# Designing a helical minibinder against MraZ

A phenylalanine flanked by charged side chains marks this site on the transcriptional regulator MraZ from Actinomycetota. The starting design is a 65-residue minibinder with two helices.

Target sequence: MSFLGEFEHSLDEKGRVILPADFRPPLAAGAVLGVQTDGCLAVWTKEEFDRVSATVKEQARDSATKIKAARVFFANAKEFTPDAQGRVAIPQKLREFAQLDRELVIVGVDDRVEIWDRARWRDQVEREGAEALASGELVGFGL

Starting binder: DDDEDLLALLIFALASTLERIEAVARRNAGNGNEAAARRIRRLRRRARRLRRRIRRLIRRMRRSQ

Co-folded model of the target and the binder:
């Protein structure tokens, strides 16, 4: 199942955000909210999180610092199912990690959903898009 | 403690970013790949931002002692 599209939503006063309607059915059997190193949050299906978990464990195996960091990653990963209104509650420390203000962008990036602060998303998309076009990196995409 | 957990999450993100830089550099060693160089520059900028955030957080934690 692929997550596709970009949607603007806002955090409510209790730190919840509505997931796009198209994203809810694949997550209904269980989902995981966690951090992404790009500076956003991610939502995975449980099946995809198993692959993420394997990757984190592999990256951590050769360093005590990485082992401790992986432990914190897993301890702060939150299993959830979207509520009756399709919302996910985002814990305060995860909101601070991703530097979320009130306005968010929720984007499908094929194998996962990402949650971004809207201003940071716009800055990242503009900068990365301009660099890719200037470099010709998109020539080989097979569009 | 929320600050301690946030610090650990930022350190996780920094460590992952540095690992990614090493992986890109290893995969492209000696071939002068322009796309790889641009990717490394982006990852280094992210690492610098993460280090700055970590420093600010440590200062905040010291002020609350």
């Amino acid at each position: 199942m692929s997550f596709l599209g970009e949607f603007e939503h806002s955090l409510d006063e209790k730190g919840r955000v509505i997931l796009p309607a198209d994203f809810r059915p694949p997550l209904a059997a269980g989902a995981v909210l966690g951090v992404q190193t790009d500076g956003c949050l991610a939502v995975w299906t449980k099946e995809e999180f198993d692959r993420v978990s394997a990757t984190v464990k592999e990256q951590a195996r050769d360093s005590a610092t990485k082992i401790k960091a992986a432990r914190v990653f897993f301890a702060n990963a939150k299993e959830f199912t979207p509520d009756a209104q399709g919302r996910v509650a985002i814990p305060q420390k995860l909101r601070e990690f991703a530097q979320l203000d009130r306005e968010l962008v929720i984007v499908g990036v094929d194998d996962r959903v990402e949650i971004w602060d809207r201003a940071r998303w716009r800055d990242q998309v503009e900068r990365e898009g301009a660099e890719a076009l200037a470099s010709g990196e998109l020539v080989g995409f097979g569009l | 403690d929320d600050d301690e957990d946030l610090l650990a999450l930022l350190i996780f993100a920094l460590a992952s970013t540095l690992e990614r830089i090493e992986a890109v550099a290893r995969r492209n060693a000696g071939n002068g790949n322009e796309a790889a160089a641009r990717r490394i520059r982006r990852l280094r900028r992210r690492a610098r931002r993460l280090r700055r955030r970590i420093r600010r957080l440590i200062r905040r934690m010291r002020r609350s002692q």

Every structure and binding effect here is computed, and none is measured in a laboratory. Each variant is built from and compared with the parent sequence, the best design so far. All edits are in the binder.

## Variant 1: p.Leu6Lys + p.Ala35Asn + p.Arg49Asp

In binder helix 1, Leu6 rests on target Glu96 and Phe97. In helix 2, Ala35 touches target Glu137, and Arg49 lies near the like-charged target Arg127. Do these edits improve predicted binding, or are they a liability?

They are a large liability, and no reliable pose emerges. Lysine may suit the Phe97 ring poorly, though any of the edits could be responsible.

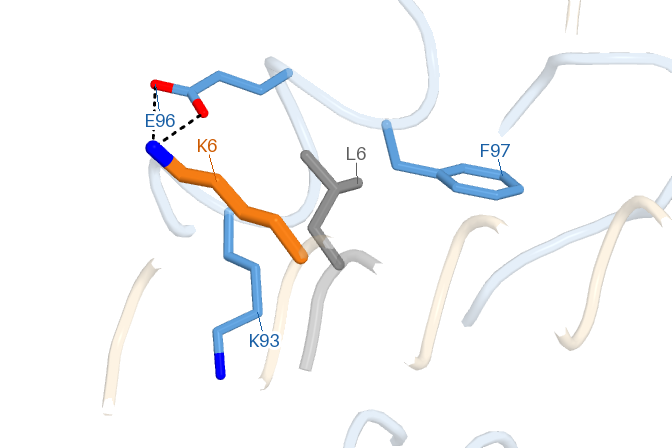
The p.Leu6Lys edit beside target Lys93, Glu96 and Phe97, with old side chains gray, new ones orange and target residues blue. Here and below, any dashes link polar atoms that lie close in one sampled model; the description keeps to bonds found in a majority of the models.

## Variant 2: p.Arg46Asn + p.Arg60Asn

These helix 2 arginines form salt bridges, Arg46 with target Asp38 and Arg60 with target Glu96. True or false: the edits would cost the binder some predicted binding.

True. Asn46 only grazes Asp38, and Asn60 has no stable partner. Short, neutral side chains probably cannot replace the charge pairs, despite a new hydrogen bond from binder Arg20 to target Thr37.

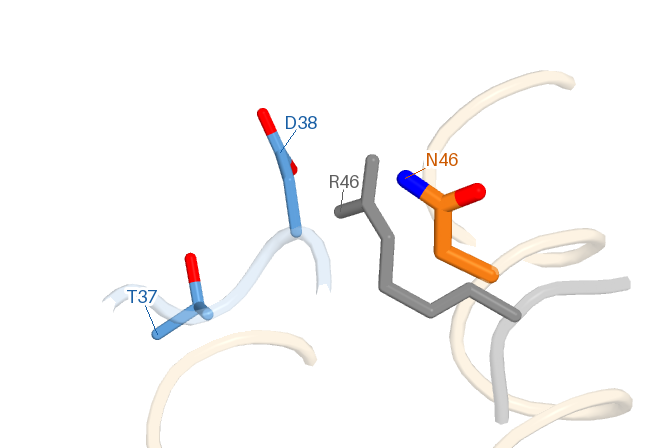
The p.Arg46Asn edit with target Thr37 and Asp38.

## Variant 3: p.Leu9Gln + p.Arg53Pro

Binder Leu9 nestles among target Val35, Val72, Asn76 and Phe97. Arg53 hydrogen-bonds to target Gln99 and the backbone of Glu96 and Phe97. Say whether the edits hurt or help predicted binding.

They hurt badly, leaving no dependable pose. Glutamine brings polarity to a largely oily pocket, and proline disrupts helices; either could suffice.

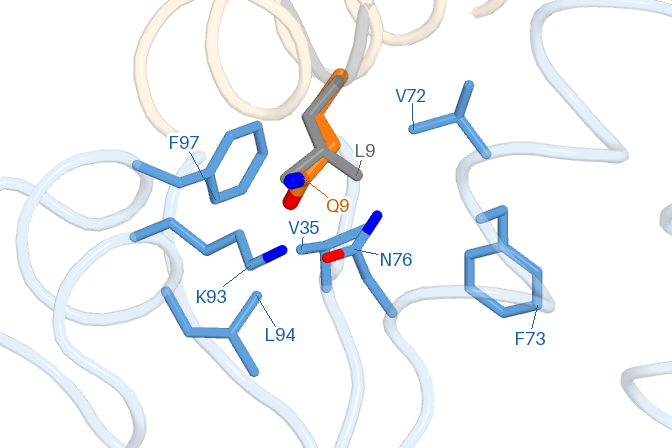
The p.Leu9Gln edit overlaid on the parent's pose, near target Val35, Val72 and Phe97.

## Variant 4: p.Arg38Asn + p.Arg60Tyr

Binder Arg38 hydrogen-bonds to target Ser135, while Arg60 pairs with target Glu96. Is this change an improvement or a liability in the model?

It's a liability. Asn38 still touches Ser135 but without the hydrogen bond, and Tyr60 makes no lasting contact. Both lost polar links may contribute.

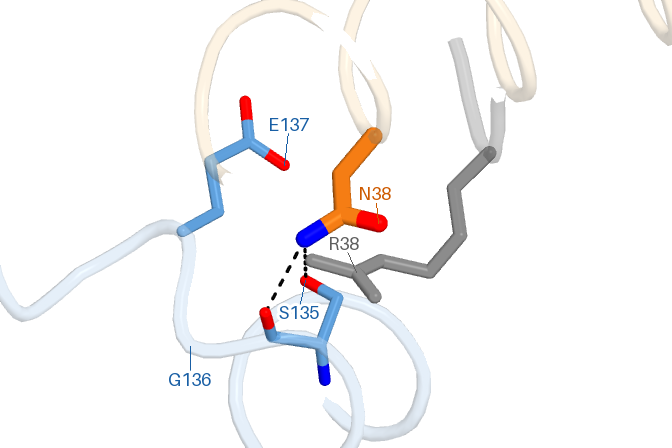
The p.Arg38Asn edit with target Ser135, Gly136 and Glu137.

## Variant 5: p.Leu9Phe + p.Ala13Gly + p.Ala35Glu

Binder Leu9 fills the pocket beside target Phe97, Ala13 touches target Thr37 and Phe97, and Ala35 meets target Glu137. True or false: these edits would weaken predicted binding.

True, severely, and the binder cannot be placed with confidence. Phenylalanine may crowd the pocket, glycine may loosen the helix, and glutamate may repel Glu137.

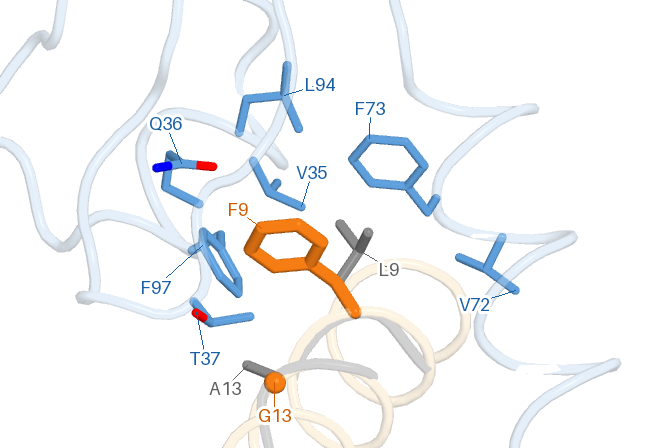
The p.Leu9Phe + p.Ala13Gly edits overlaid on the parent's pose, near target Val35, Thr37 and Phe97.

## Variant 6: p.Leu9Glu + p.Leu10Gln + p.Arg60Trp

Binder Leu9 and Leu10 both lean on target Phe97, and Arg60 bridges to target Glu96. Say whether the edits hurt or help modelled binding.

They hurt greatly, and no convincing pose remains. Burying a charge at position 9 is probably costly, though the other edits also remove an oily side chain and a salt bridge partner.

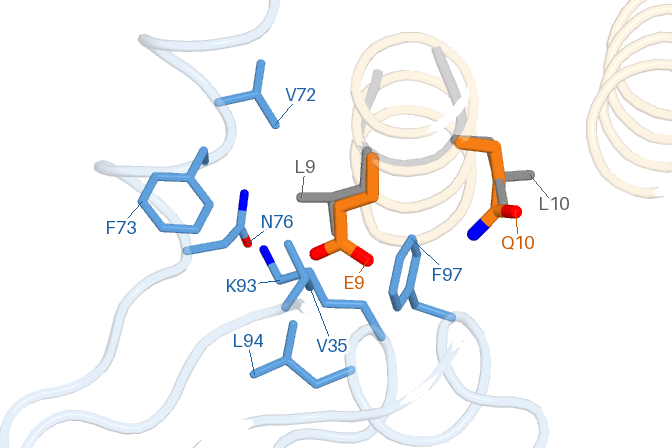
The p.Leu9Glu + p.Leu10Gln edits overlaid on the parent's pose, near target Val72, Leu94 and Phe97.

## Variant 7: p.Leu6Met + p.Glu19Val

Binder Leu6 lies against target Glu96 and Phe97, and Glu19 forms a salt bridge with target Lys66. Does this pair improve predicted binding, or is it a liability?

It's a major liability, with no trustworthy pose. Methionine is a mild substitution and valine favors helices less than glutamate does, but the contacts leave so large a drop unexplained.

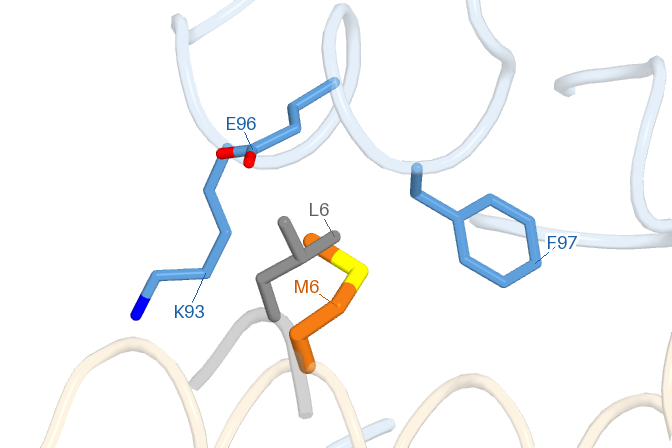
The p.Leu6Met edit with target Lys93, Glu96 and Phe97.

## Variant 8: p.Leu6Tyr + p.Phe12Ile + p.Glu19Ile

Besides Leu6 on target Phe97 and Glu19 on target Lys66, this changes binder Phe12, which covers target Val35, Thr37, Ala69 and Phe73. True or false: some predicted binding would be lost.

False; it is roughly retained, in a different pose. Tyr6 has no regular partner, Ile12 meets target Val35, Gln36 and Phe73, and Ile19 reaches target Arg51, Val52 and Thr55. New packing may offset the losses. The parent sequence stays.

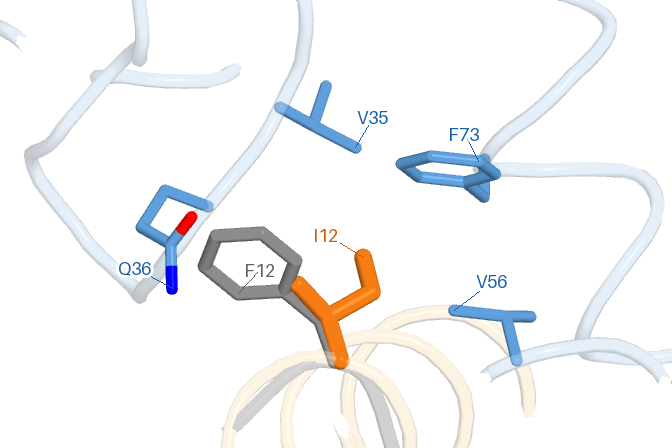
The p.Phe12Ile edit, with the old binder overlaid on the variant's pose, near target Val35, Gln36 and Phe73.

## Variant 9: p.Asp5Ser + p.Arg46Gln + p.Arg49Glu

Binder Asp5 pairs with target Lys93 and Arg46 with target Asp38, while Arg49 sits near target Arg127. Say whether the edits hurt or help predicted binding.

They help, and all are carried forward. Ser5 brushes target Asn76 and Lys93, Gln46 hydrogen-bonds to the target Thr37 backbone, and Glu49 forms a salt bridge with target Arg120. Trading repulsion for attraction plausibly contributes. Aspartate at 49 fared poorly in variant 1, perhaps because of its shorter reach or the accompanying edits.

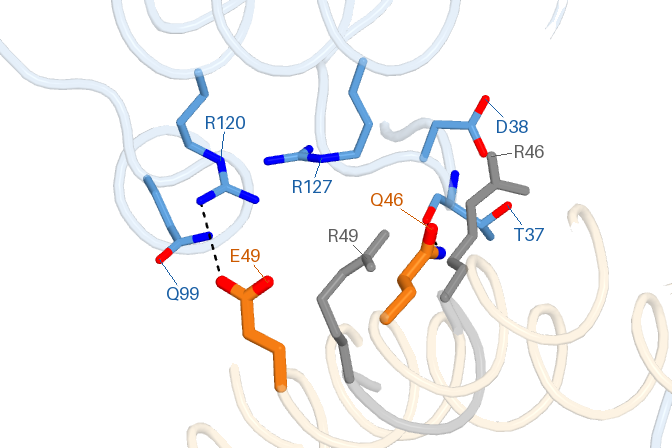
The p.Arg46Gln + p.Arg49Glu edits with target Thr37, Asp38, Arg120 and Arg127.

## Variant 10: p.Leu6Arg + p.Glu49Asn

Binder Leu6 contacts target Glu96 and Phe97, and Glu49 now pairs with target Arg120. Are these edits a predicted improvement or a liability?

A serious liability, yielding no credible pose. Asparagine cannot keep the salt bridge, and arginine may cover Phe97 less well than leucine.

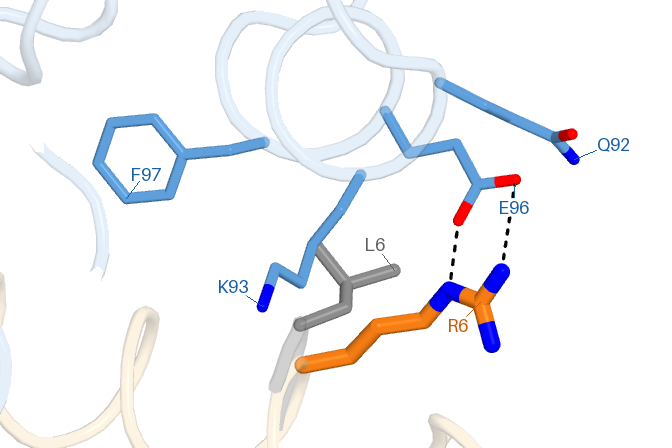
The p.Leu6Arg edit with target Lys93, Glu96 and Phe97.

## Variant 11: p.Ser5Leu + p.Leu9Asn + p.Arg38Thr

Binder Ser5 skims target Asn76 and Lys93, Leu9 occupies its pocket, and Arg38 rests on target Ser135. True or false: the edits would reduce computed binding.

True, sharply, and the pose shifts. Leu5 takes up target Val72 and Phe97, Asn9 keeps only target Val35, and Thr38 has no consistent contact. A leucine one turn away apparently cannot stand in for Leu9.

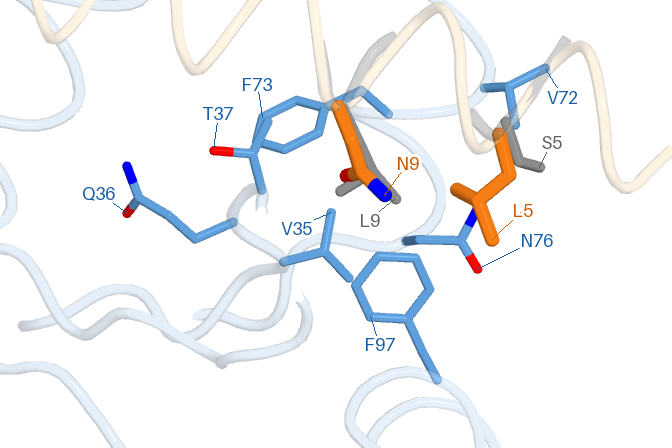
The p.Leu9Asn + p.Ser5Leu edits, with the old binder overlaid on the variant's pose, near target Val35, Val72 and Phe97.

## Variant 12: p.Phe12Arg + p.Arg39Lys + p.Glu49Leu

Binder Phe12 covers the patch around target Ala69. Arg39 bridges to target Glu137, and Glu49 to target Arg120. Say whether the edits hurt or help predicted binding.

They hurt heavily, and the model settles on no clear pose. Charge on a nonpolar patch and loss of the Arg120 pairing are both plausible causes.

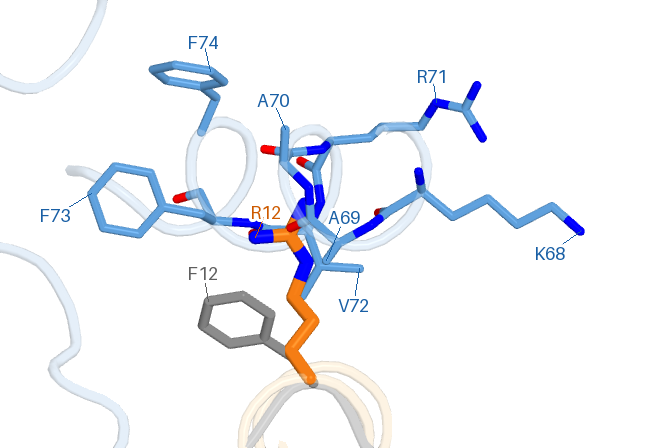
The p.Phe12Arg edit overlaid on the parent's pose, near target Ala69, Val72 and Phe73.

## Variant 13: p.Ala13Gln + p.Ser16Ala

Binder Ala13 touches target Thr37 and Phe97, and Ser16 hydrogen-bonds to Thr37. Does this pair improve predicted binding, or is it a liability?

It improves binding in the model and becomes the parent sequence. Gln13 keeps alanine's contacts and hydrogen-bonds to the Thr37 backbone, while Ala16 still touches Thr37. The new bond and alanine's preference for helices may outweigh some packing lost by binder Leu10 and Phe12.

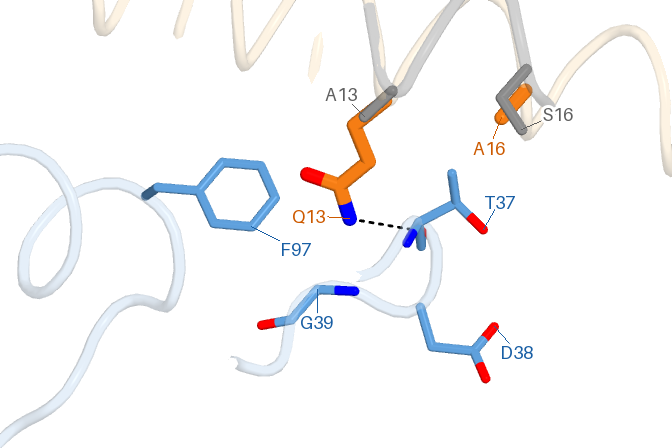
The p.Ala13Gln + p.Ser16Ala edits with target Thr37, Asp38 and Phe97.

## Variant 14: p.Leu6Val + p.Gln46Gly + p.Arg53Thr

Binder Leu6 rests on target Glu96 and Phe97, Arg53 hydrogen-bonds to their backbone, and Gln46 now just grazes target Gln124. True or false: the edits would cost predicted binding.

True, a great deal, and no firm pose is found. All the replacements are shorter and less suited to a helix, so both reach and fold may suffer.

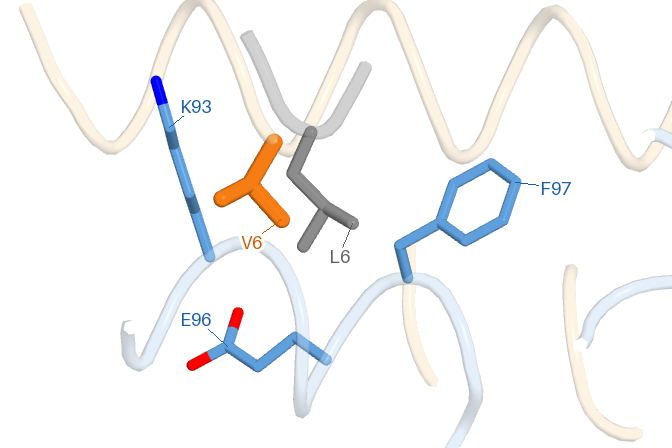
The p.Leu6Val edit with target Lys93, Glu96 and Phe97.

## Variant 15: p.Phe12Tyr + p.Arg60Gln

Binder Phe12 now touches target Thr37, Ala69 and Val72, and Arg60 still pairs with target Glu96. Say whether the edits hurt or help modelled binding.

They hurt considerably. Tyr12 keeps those contacts and adds target Phe73, while Gln60 finds no lasting partner. The missing salt bridge and a hydroxyl in oily surroundings may both matter, but the contacts do not fully explain the drop.

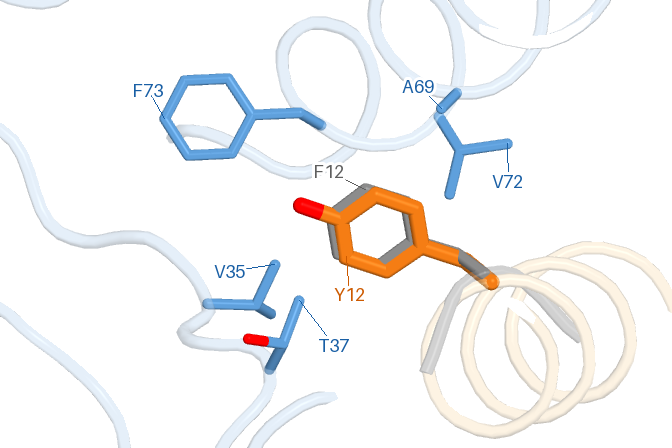
The p.Phe12Tyr edit with target Thr37, Ala69, Val72 and Phe73.

## Variant 16: p.Phe12Met + p.Arg38Met + p.Arg42Ser

Binder Phe12 lies on target Thr37, Ala69 and Val72. Arg38 lightly touches target Glu131 and Ala134, and Arg42 bridges to Glu131 while pressing against target Arg127. Do the edits improve predicted binding, or are they a liability?

They improve it, and all are kept. Met12 sits on Ala69 and Val72, Met38 lies against target Ala130 and Glu131, and Ser42 hydrogen-bonds to Arg127. Flexible nonpolar packing and less positive charge near Arg127 may share the credit.

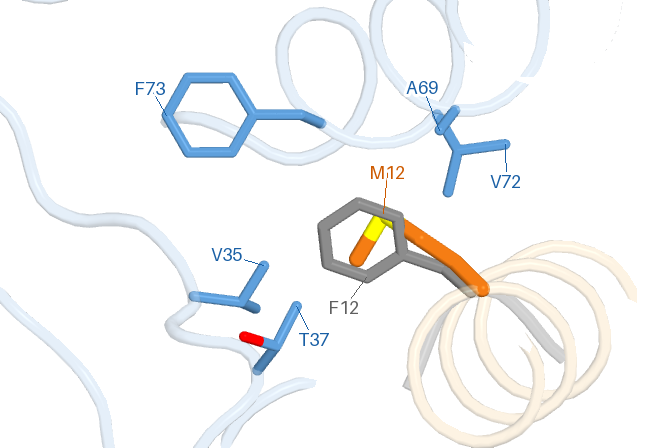
The p.Phe12Met edit with target Ala69, Val72 and Phe73.

## Variant 17: p.Ser5Leu + p.Leu9Ser + p.Met38Lys

Binder Ser5 touches target Lys93, Leu9 fills the pocket by target Phe97, and Met38 meets target Ala130 and Glu131. True or false: predicted binding would suffer.

True, drastically, with no reliable pose. Small, polar serine probably leaves the pocket unfilled, although the other edits may add to the loss.

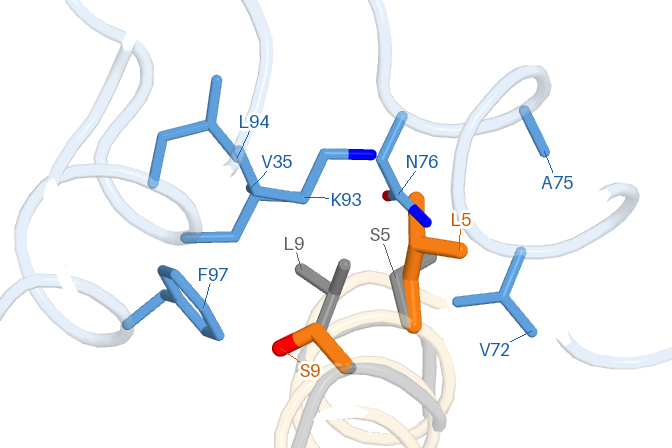
The p.Leu9Ser + p.Ser5Leu edits overlaid on the parent's pose, near target Val72, Lys93 and Phe97.

## Variant 18: p.Asp2Gly + p.Leu10Phe + p.Arg53Asn

Binder Asp2 rests on target Lys93, Leu10 skims target Phe97, and Arg53 bonds to the target backbone at Glu96 and Phe97. Say whether the edits hurt or help predicted binding.

They hurt. Phe10 lies against Phe97 and binder Ser5 gains hydrogen bonds, but Gly2 hardly reaches Lys93 and Asn53 only brushes target Gln99. Losing arginine's hold on the backbone is a likely cost.

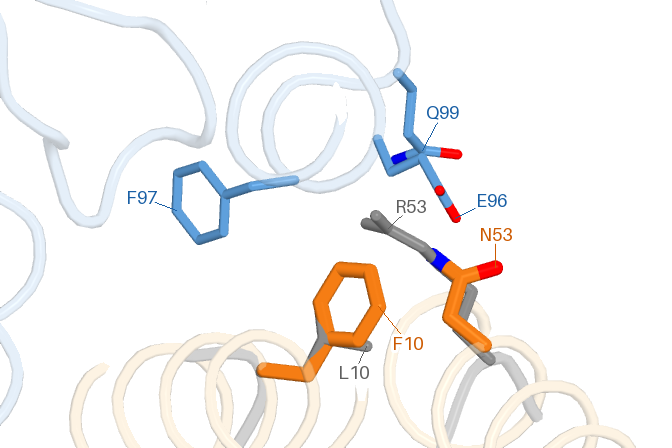
The p.Arg53Asn + p.Leu10Phe edits with target Glu96, Phe97 and Gln99.

## Variant 19: p.Asp2Trp + p.Ser5Thr + p.Arg60Lys

Binder Asp2 and Ser5 touch target Lys93, and Arg60 pairs with target Glu96. Is this set a predicted improvement or a liability?

It's a large liability. Trp2 spreads over target Gln92, Lys93 and Glu96, and Thr5 stays on Lys93, but Lys60 makes no steady contact. Positive charge alone seems insufficient there, though the other edits could contribute.

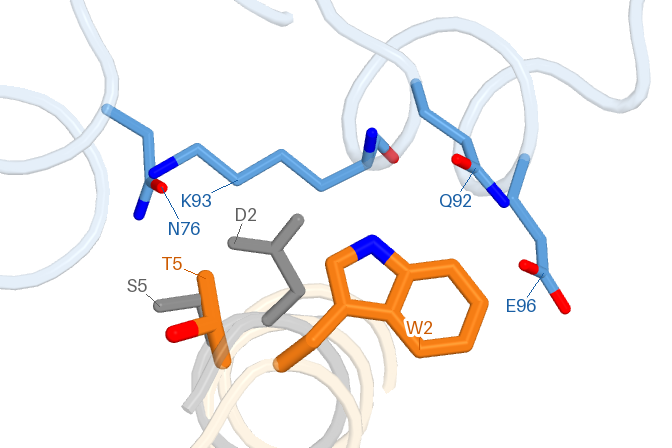
The p.Asp2Trp + p.Ser5Thr edits with target Gln92, Lys93 and Glu96.

## What the target wants

The best design is variant 16, which also carries the edits of variants 9 and 13. It is predicted to bind far better than the start, with a confidently modelled interface.

Final binder: DDDESLLALLIMQLAATLERIEAVARRNAGNGNEAAAMRIRSLRRQARELRRRIRRLIRRMRRSQ

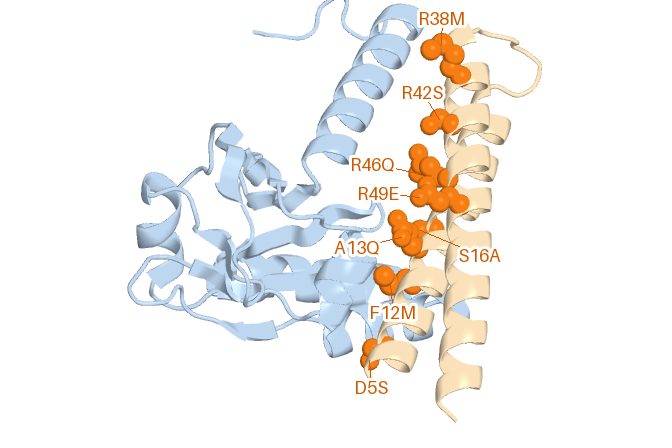
The final complex, with the target pale blue, the binder pale orange and side chains that differ from the start as orange spheres.

Edits always came in groups, so each position's role is inferred. On binder helix 1, the predictions favor Leu9 in the pocket formed by target Val35, Val72, Asn76 and Phe97, with Leu6 alongside on Phe97. They also favor nonpolar Met12 over target Ala69 and Val72, Gln13 bonding to the target Thr37 backbone, and small residues at 5 and 16.

On helix 2, they favor long arginines at 53 and 60, reaching the target backbone and Glu96 respectively. Glu49 and neutral Ser42 suit target Arg120 and Arg127, while Met38 supplies packing on target Ala130 and Glu131.

The predictions argue against polar or aromatic residues at binder position 9, arginine or tyrosine at 12, glycine or proline within the helices, and replacing Arg53 or Arg60, even with lysine at 60.